The target is an MPN domain-containing protein from Alphaproteobacteria.

Target sequence: MKIEVSSNVVSMLLGEAQAAYPSECCGILLGTGARIVEARAARNVHDAPEQHFEIDPQALVDAHRAARQGGLQVLGYYHSHPNGLARPSSTDRAQAARDGSVWAIITADRITLWRSGDAGFEALPYEVAPR

Starting nanobody, numbered sequentially along the chain: EVQLVESGGGTVQPGGSLRLSCEVSGTGFSIIGMGWDRQAPGKQRELVATILASGDTTYADSVKGRFAISRDKDKNTVYLEMNNLKPEDTAVYYCDVLVRFRGKSLPDLSWGQGTQVTVSS

The two are predicted to dock like this:
Amino acid sequence: MKIEVSSNVVSMLLGEAQAAYPSECCGILLGTGARIVEARAARNVHDAPEQHFEIDPQALVDAHRAARQGGLQVLGYYHSHPNGLARPSSTDRAQAARDGSVWAIITADRITLWRSGDAGFEALPYEVAPR
Amino acid sequence: EVQLVESGGGTVQPGGSLRLSCEVSGTGFSIIGMGWDRQAPGKQRELVATILASGDTTYADSVKGRFAISRDKDKNTVYLEMNNLKPEDTAVYYCDVLVRFRGKSLPDLSWGQGTQVTVSS
């Protein structure tokens, strides 16, 4: 059960995290099955964006409706940690839906993936695919 | 748990009007956005209209100026006012709601069983 992430997604996520610093960037991971092929940036609408994130509700509605209409599926979400913590924070763990979604955490120089399951966040190995 | 009940469908002549409603019931969640999709026989489901918790609305180009979406925040009910109906508006109309459950950060999408709208002479 290995996740693949397209190389252009990796580049996009690292760039978004750098551009948003010192704020958290956030957005939506899209793809099919176990392949993340697109990341869709969203505004962080949280009133304290340097420590928290909230994905713009319009982006959430658009992505979920597009998936229902046959588009790329919503596989999960991402946000950056400007403080450099390459794993879910205590706040992330408290707020996680236990829905099996993938969460990408971006720091300045790396991306870690996590599955939000019944036991909380579990580290999720992944491979970077060409494209 | 989220329950959605659509009502207000029916048969009208071209140029007629209908008002759809969708009551969202349940506890333990807040509504991020609500909307309407439709699906004609043999066609893909398409977006009709969306209203966010902020009150911001969006519409498909094919219905702009004829349809209006609105929400009663106190009752968690969304409405679709459909005016100047055309035969091409014939479809099953589905309401949907994107909710955030208490204690969860990520939303969940639910939709109803649908209500038939038929525009024919």
């Amino acid at each position: 059960m290995k996740i693949e992430v397209s190389s252009n997604v990796v580049s996009m996520l690292l760039g978004e995290a750098q551009a948003a610093y010192p704020s958290e960037c956030c957005g939506i991971l899209l793809g099919t099955g176990a392949r993340i092929v697109e990341a869709r940036a969203a505004r962080n609408v949280h009133d304290a964006p340097e420590q928290h994130f909230e994905i713009d509700p319009q982006a959430l509605v658009d992505a979920h409706r597009a998936a229902r209409q046959g588009g790329l599926q919503v596989l999960g979400y991402y946000h950056s940690h400007p403080n450099g913590l390459a794993r879910p924070s205590s706040t992330d763990r408290a707020q996680a839906a236990r829905d099996g979604s993938v969460w990408a955490i971006i720091t300045a120089d790396r991306i870690t993936l996590w599955r939000s399951g019944d036991a909380g966040f579990e580290a999720l190995p992944y491979e970077v695919a060409p494209r | 748990e989220v329950q959605l009940v659509e009502s207000g469908g029916g048969t009208v002549q071209p140029g007629g009007s209908l008002r759809l409603s969708c009551e969202v019931s349940g506890t333990g969640f807040s509504i991020i956005g609500m909307g309407w999709d439709r699906q004609a026989p043999g066609k893909q489901r398409e977006l009709v209209a969306t209203i966010l918790a902020s009150g911001d609305t969006t519409y498909a180009d094919s219905v702009k100026g004829r349809f209006a979406i609105s929400r009663d925040k106190d009752k968690n009910t969304v409405y679709l006012e459909m005016n100047n109906l055309k035969p091409e508006d014939t479809a099953v109309y589905y309401c949907d709601v994107l909710v955030r459950f208490r204690g969860k950060s990520l939303p969940d999408l639910s939709w109803g069983q649908g209500t038939q709208v038929t525009v024919s002479s």

All structures and binding changes described here are computational predictions, not experimental observations.

## Candidate 1: position 33

The substitution p.Gly33Arg replaces a CDR1 glycine that grazes target Val61. The candidate ranks worse than the starting design, which remains the baseline. No reliable pose emerges; a long cationic side chain may fit poorly beside this arginine-bearing target helix.

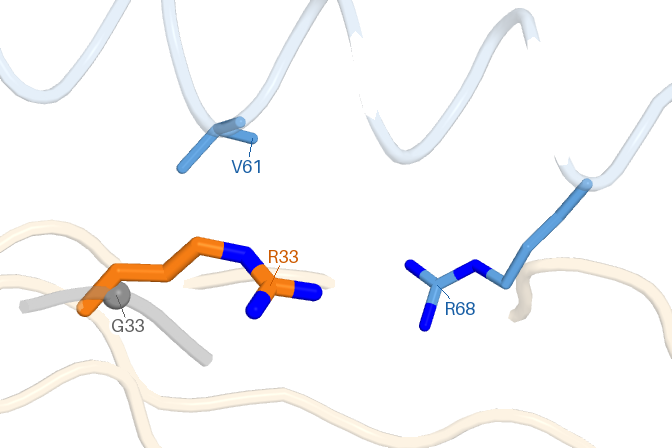
The p.Gly33Arg site near target Val61 and Arg68, with the old side chain gray, the new one orange and target residues blue. Only one of the repeated predictions is pictured each time, with dashes for its possible hydrogen bonds; the text counts only contacts that most of the models share.

## Candidate 2: positions 33, 104 and 107

Here p.Gly33Leu accompanies p.Lys104Gln and p.Pro107Arg in CDR3. Binder Lys104 rests on target Ala97, near the like-charged Arg98, and binder Pro107 rests on target Leu60. The combination is predicted to destabilize the complex. Its placement is uncertain, and no single substitution can be blamed.

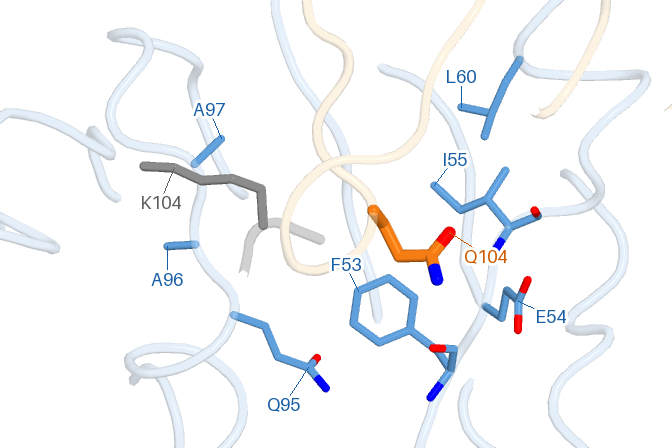
The p.Lys104Gln site, overlaid on the earlier pose, with target residues including Phe53, Gln95 and Ala97.

## Candidate 3: position 109

In CDR3, p.Leu109Val shortens a side chain that lies against target His64. The result ranks worse and lacks a dependable pose. Valine is also hydrophobic, but may be too short to reach the histidine ring.

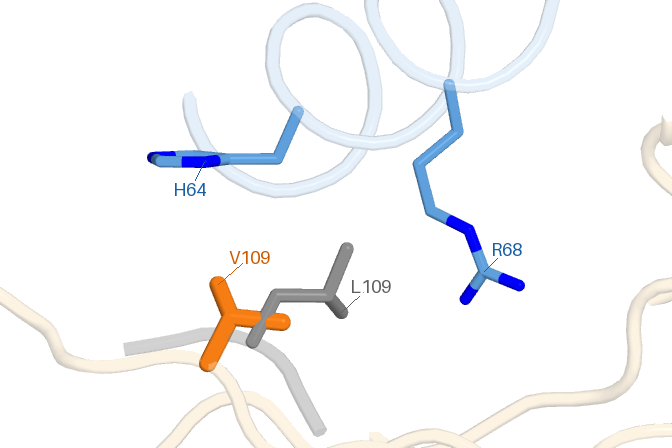
The p.Leu109Val site with target His64 and Arg68.

## Candidate 4: positions 96, 98 and 107

This candidate combines p.Asp96Glu, p.Leu98Val and p.Pro107His in CDR3. Binder Asp96 forms a salt bridge with target Arg65, Leu98 covers target Leu60, Val61 and His64, and Pro107 meets target Leu60. It ranks worse, with no trustworthy pose. Shortening the leucine could loosen packing on the helix, although its effect is not isolated.

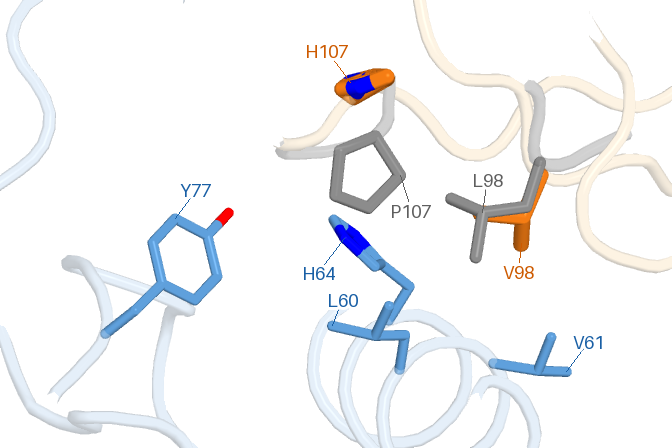
The p.Pro107His and p.Leu98Val sites with target Leu60, Val61, His64 and Tyr77.

## Candidate 5: position 32

With p.Ile32Leu, a CDR1 residue touching target Pro57 becomes its isomer. Destabilization is predicted, and the binder cannot be placed with confidence. Because size and hydrophobicity hardly change, the position of the side-chain branch probably matters.

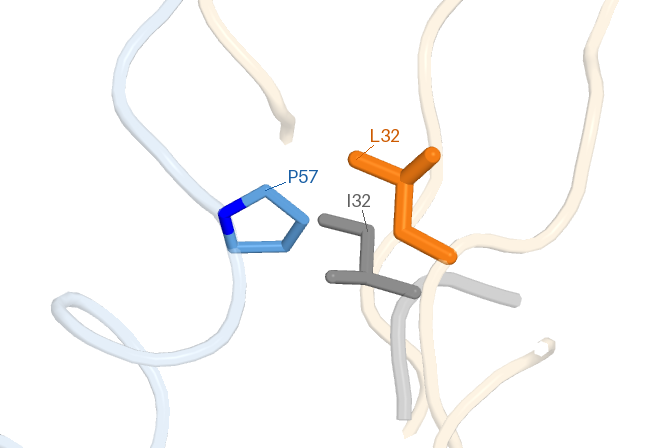
The p.Ile32Leu site with target Pro57.

## Candidate 6: position 104

The substitution p.Lys104Val removes the lysine lying on target Ala97 near Arg98. The ranking is essentially unchanged, and the baseline is kept.

Valine contacts target Ala97 and Asp99, while binder Pro107 gains contact with target His64, and binder Leu109 with target Arg68. Neither this packing nor removal of the nearby like charge yields a net gain, suggesting that lysine is not essential in this pose.

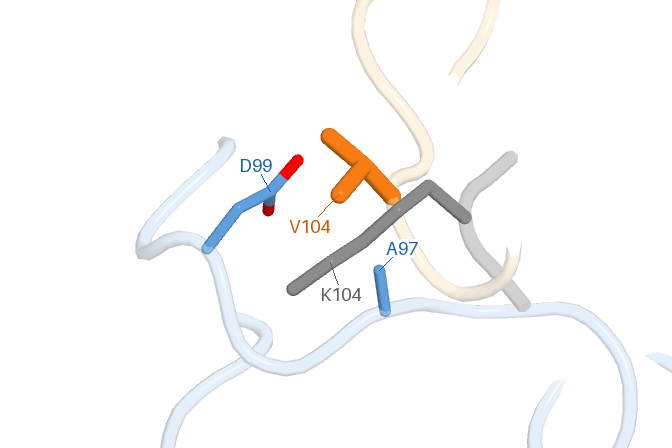
The p.Lys104Val site with target Ala97 and Asp99, the old binder overlaid on the new pose.

## Candidate 7: positions 33, 50 and 100

Next come p.Gly33Ser, p.Thr50Val and p.Arg100His. Gly33 skims target Val61, Thr50 in CDR2 hydrogen-bonds to target Arg65, and Arg100 in CDR3 brushes target Glu54 and Leu60. This set ranks worse and has no well-defined pose. The cause is unresolved, though every candidate so far that enlarges Gly33 falls behind.

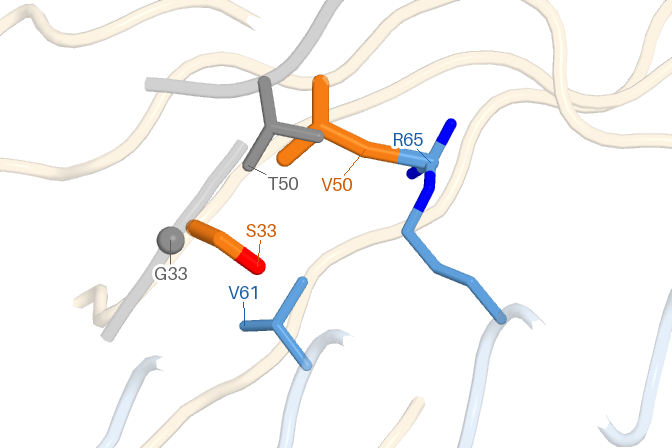
The p.Thr50Val and p.Gly33Ser sites with target Val61 and Arg65.

## Candidate 8: position 35

In CDR1, p.Gly35Pro replaces a glycine that only just reaches target Arg65. It is predicted to stabilize the complex, and this candidate becomes the baseline.

The proline ring sits against target Val61 and Arg65. In CDR3, Ser105 gains backbone hydrogen bonds to target Tyr77 and Asp99, and Leu106 gains one to Asp99. Meanwhile, target Arg65 loses its hydrogen bond with binder Thr50 and its salt bridge with binder Asp96, and binder Lys104 leaves target Ala97. Proline plausibly fills a gap with nonpolar surface and restricts the backbone, which, with the new CDR3 bonds, may outweigh those losses.

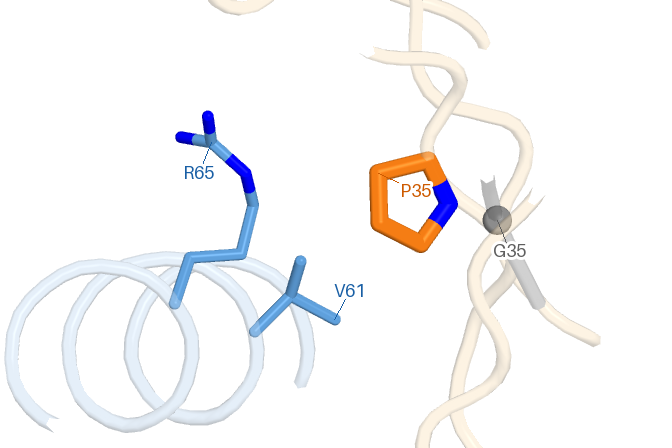
The p.Gly35Pro site with target Val61 and Arg65.

## Candidate 9: position 106

On the Pro35 baseline, p.Leu106Val alters a residue that contacts target Tyr77 and Ser101 and hydrogen-bonds through its backbone to Asp99. The candidate ranks far worse, without a credible pose. Valine branches next to the backbone, which may disfavor the conformation CDR3 adopts here.

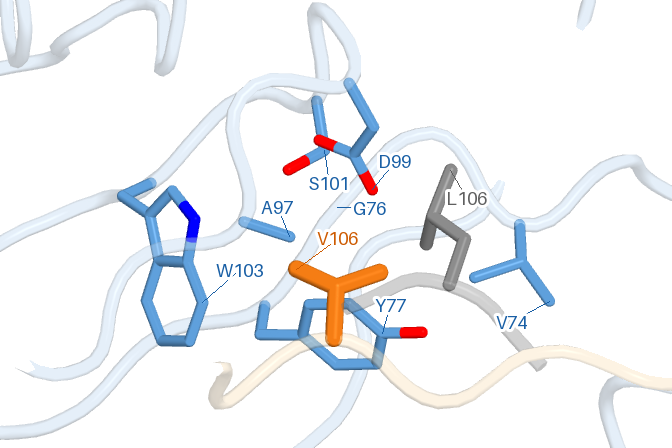
The p.Leu106Val site with target residues including Tyr77, Asp99 and Ser101.

## Candidate 10: position 32

The substitution p.Ile32Thr puts a smaller, hydroxyl-bearing residue where isoleucine meets target Pro57. Strong destabilization is predicted, and the pose is uncertain. Threonine keeps isoleucine's early branch, so branching alone seems insufficient without the nonpolar bulk.

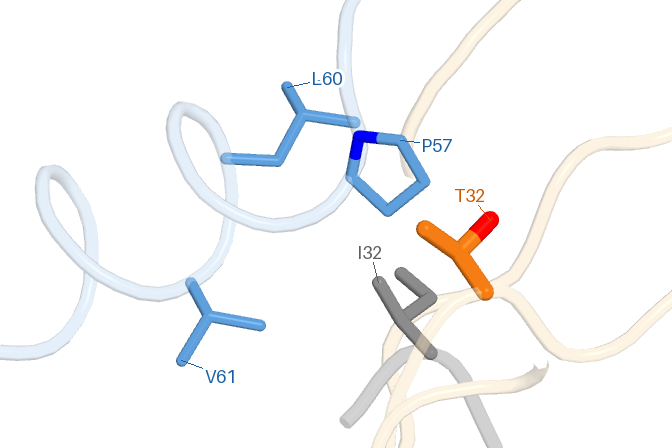
The p.Ile32Thr site with target Pro57, Leu60 and Val61.

## Candidate 11: position 32

With p.Ile32Asn, an amide replaces the hydrocarbon touching target Pro57. This ranks far worse than the baseline, leaving the binder's position unsettled. A proline ring offers no hydrogen-bonding partner, so burying an amide against it is probably costly.

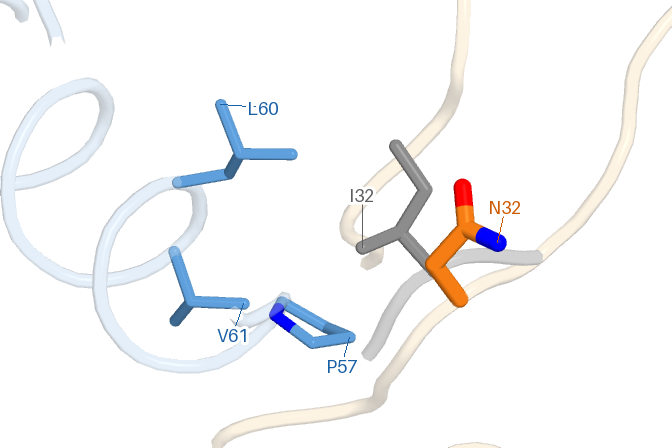
The p.Ile32Asn site, overlaid on the earlier pose, with target Pro57, Leu60 and Val61.

## Candidate 12: position 32

Now p.Ile32Phe exchanges the same isoleucine on target Pro57 for an aromatic residue. The complex is predicted to be greatly destabilized, and no convincing pose is found. Aromatic rings often stack well on proline, but this site appears to need isoleucine's particular size and shape.

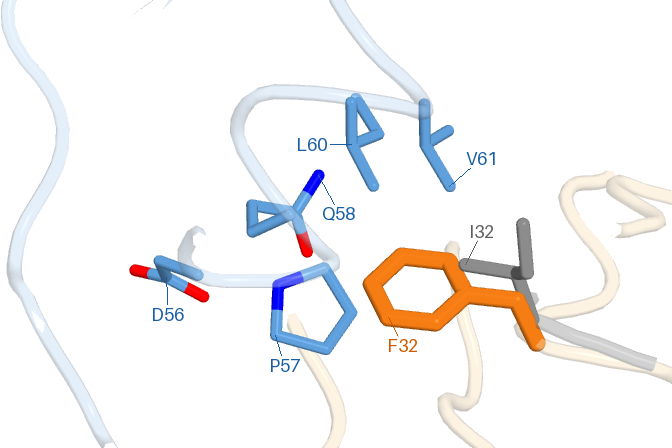
The p.Ile32Phe site, overlaid on the earlier pose, with target residues including Pro57, Leu60 and Val61.

## Candidate 13: positions 35, 98 and 105

This candidate carries p.Pro35Gln, p.Leu98Gln and p.Ser105Trp. Pro35 touches target Val61 and Arg65, Leu98 covers target Leu60, Val61 and His64, and Ser105 hydrogen-bonds with target Tyr77, Asp99 and Ser101. It ranks far worse and cannot be reliably placed. The glutamines may be too polar for the helix face, or tryptophan too bulky for serine's site; their effects cannot be separated.

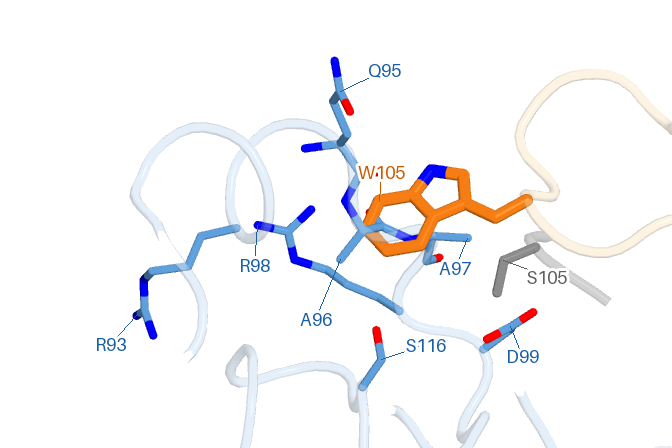
The p.Ser105Trp site, overlaid on the earlier pose, with target residues including Gln95, Ala97 and Asp99.

## Candidate 14: positions 100, 106 and 107

CDR3 receives p.Arg100Leu, p.Leu106Asp and p.Pro107Tyr. In the baseline, Arg100 grazes target Leu60, Leu106 contacts target Tyr77, Ser101 and Asp99, and Pro107 lies on target His64. Together they are predicted to stabilize the complex greatly, and all are carried into the new baseline.

Tyr107 spans target Leu60, His64 and Tyr77, bridging the helix and a strand. Leu100 makes no persistent target contact, and Asp106 sits near the like-charged target Asp99. Binder Lys104 now lies against target Phe53 and hydrogen-bonds to the backbones of Phe53 and Gln95, while binder Ser105 gives up its backbone bonds to target Tyr77 and Asp99.

The broad tyrosine ring and the new lysine contacts offer a plausible explanation, but no substitution is tested alone. The contacts do not explain any benefit from Leu100 or Asp106.

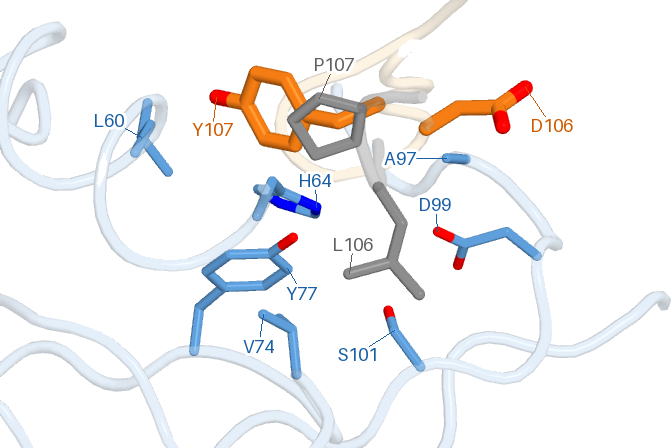
The p.Leu106Asp and p.Pro107Tyr sites with target residues including Leu60, His64, Tyr77 and Asp99.

## Candidate 15: positions 32, 52 and 104

Here p.Ile32Tyr joins p.Leu52Ala and p.Lys104Ser. Ile32 touches target Pro57, and Leu52 in CDR2 touches Pro57 and Gln58. Lys104 lies against target Phe53, Gln95 and Trp103, hydrogen-bonding to Phe53 and Gln95. The candidate ranks far worse, with an indeterminate pose. Tyrosine may fit as poorly as phenylalanine, and both shortened side chains probably sacrifice packing, but the individual costs are unknown.

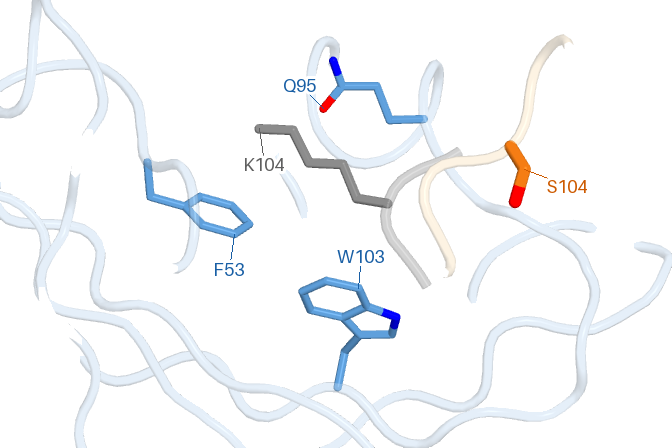
The p.Lys104Ser site, overlaid on the earlier pose, with target Phe53, Gln95 and Trp103.

## Candidate 16: positions 52, 58 and 106

The substitutions are p.Leu52Thr, p.Thr58Phe and p.Asp106Asn. Binder Leu52 rests on target Pro57 and Gln58, binder Thr58 brushes target Gln58, and binder Asp106 is near target Asp99. The prediction is severe destabilization, with no secure pose, so the baseline stands. Neutralizing Asp106 should ease repulsion, but any benefit may be masked by the CDR2 changes.

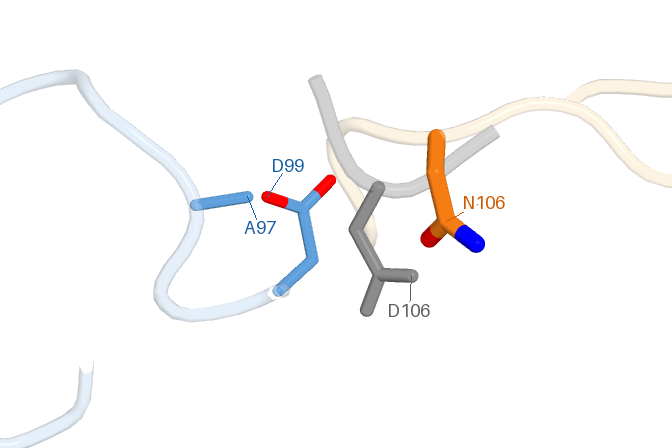
The p.Asp106Asn site with target Ala97 and Asp99.

## The final design

Candidate 14 is the best overall, carrying p.Gly35Pro, p.Arg100Leu, p.Leu106Asp and p.Pro107Tyr. It ranks far better than the starting design, although its predicted interface is only moderately confident.

Final sequence: EVQLVESGGGTVQPGGSLRLSCEVSGTGFSIIGMPWDRQAPGKQRELVATILASGDTTYADSVKGRFAISRDKDKNTVYLEMNNLKPEDTAVYYCDVLVLFRGKSDYDLSWGQGTQVTVSS

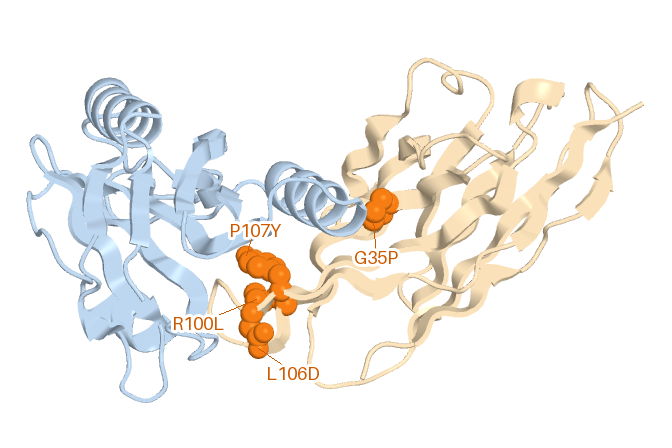
The whole final complex, with the target pale blue, the binder pale orange and side chains that differ from the start as orange spheres.

The predictions favor closely fitted, largely nonpolar side chains along the target helix from Pro57 to Arg68. Binder Ile32 and Leu52 cover its start, compact Pro35 meets Val61 and Arg65, and Leu98 and Leu109 lie against His64. Aromatic Tyr107 extends this surface to target Tyr77. In the binder framework, acidic Asp37 pairs with target Arg65, while Leu47 and Trp111 rest against Arg65 and Arg68, respectively.

Beside the helix, the favored pose uses polar CDR3 residues: long Lys104 reaches target Phe53, Gln95 and Trp103, and small Ser105 hydrogen-bonds to target Asp99 and Ser101.

The predictions argue most clearly against replacing binder Ile32 and against valine at 109 or, in the Pro35 baseline, at 106. Enlarging Gly33 and shrinking or adding polarity to Leu52 or Leu98 also look unfavorable, though that evidence comes only from combined substitutions, apart from p.Gly33Arg.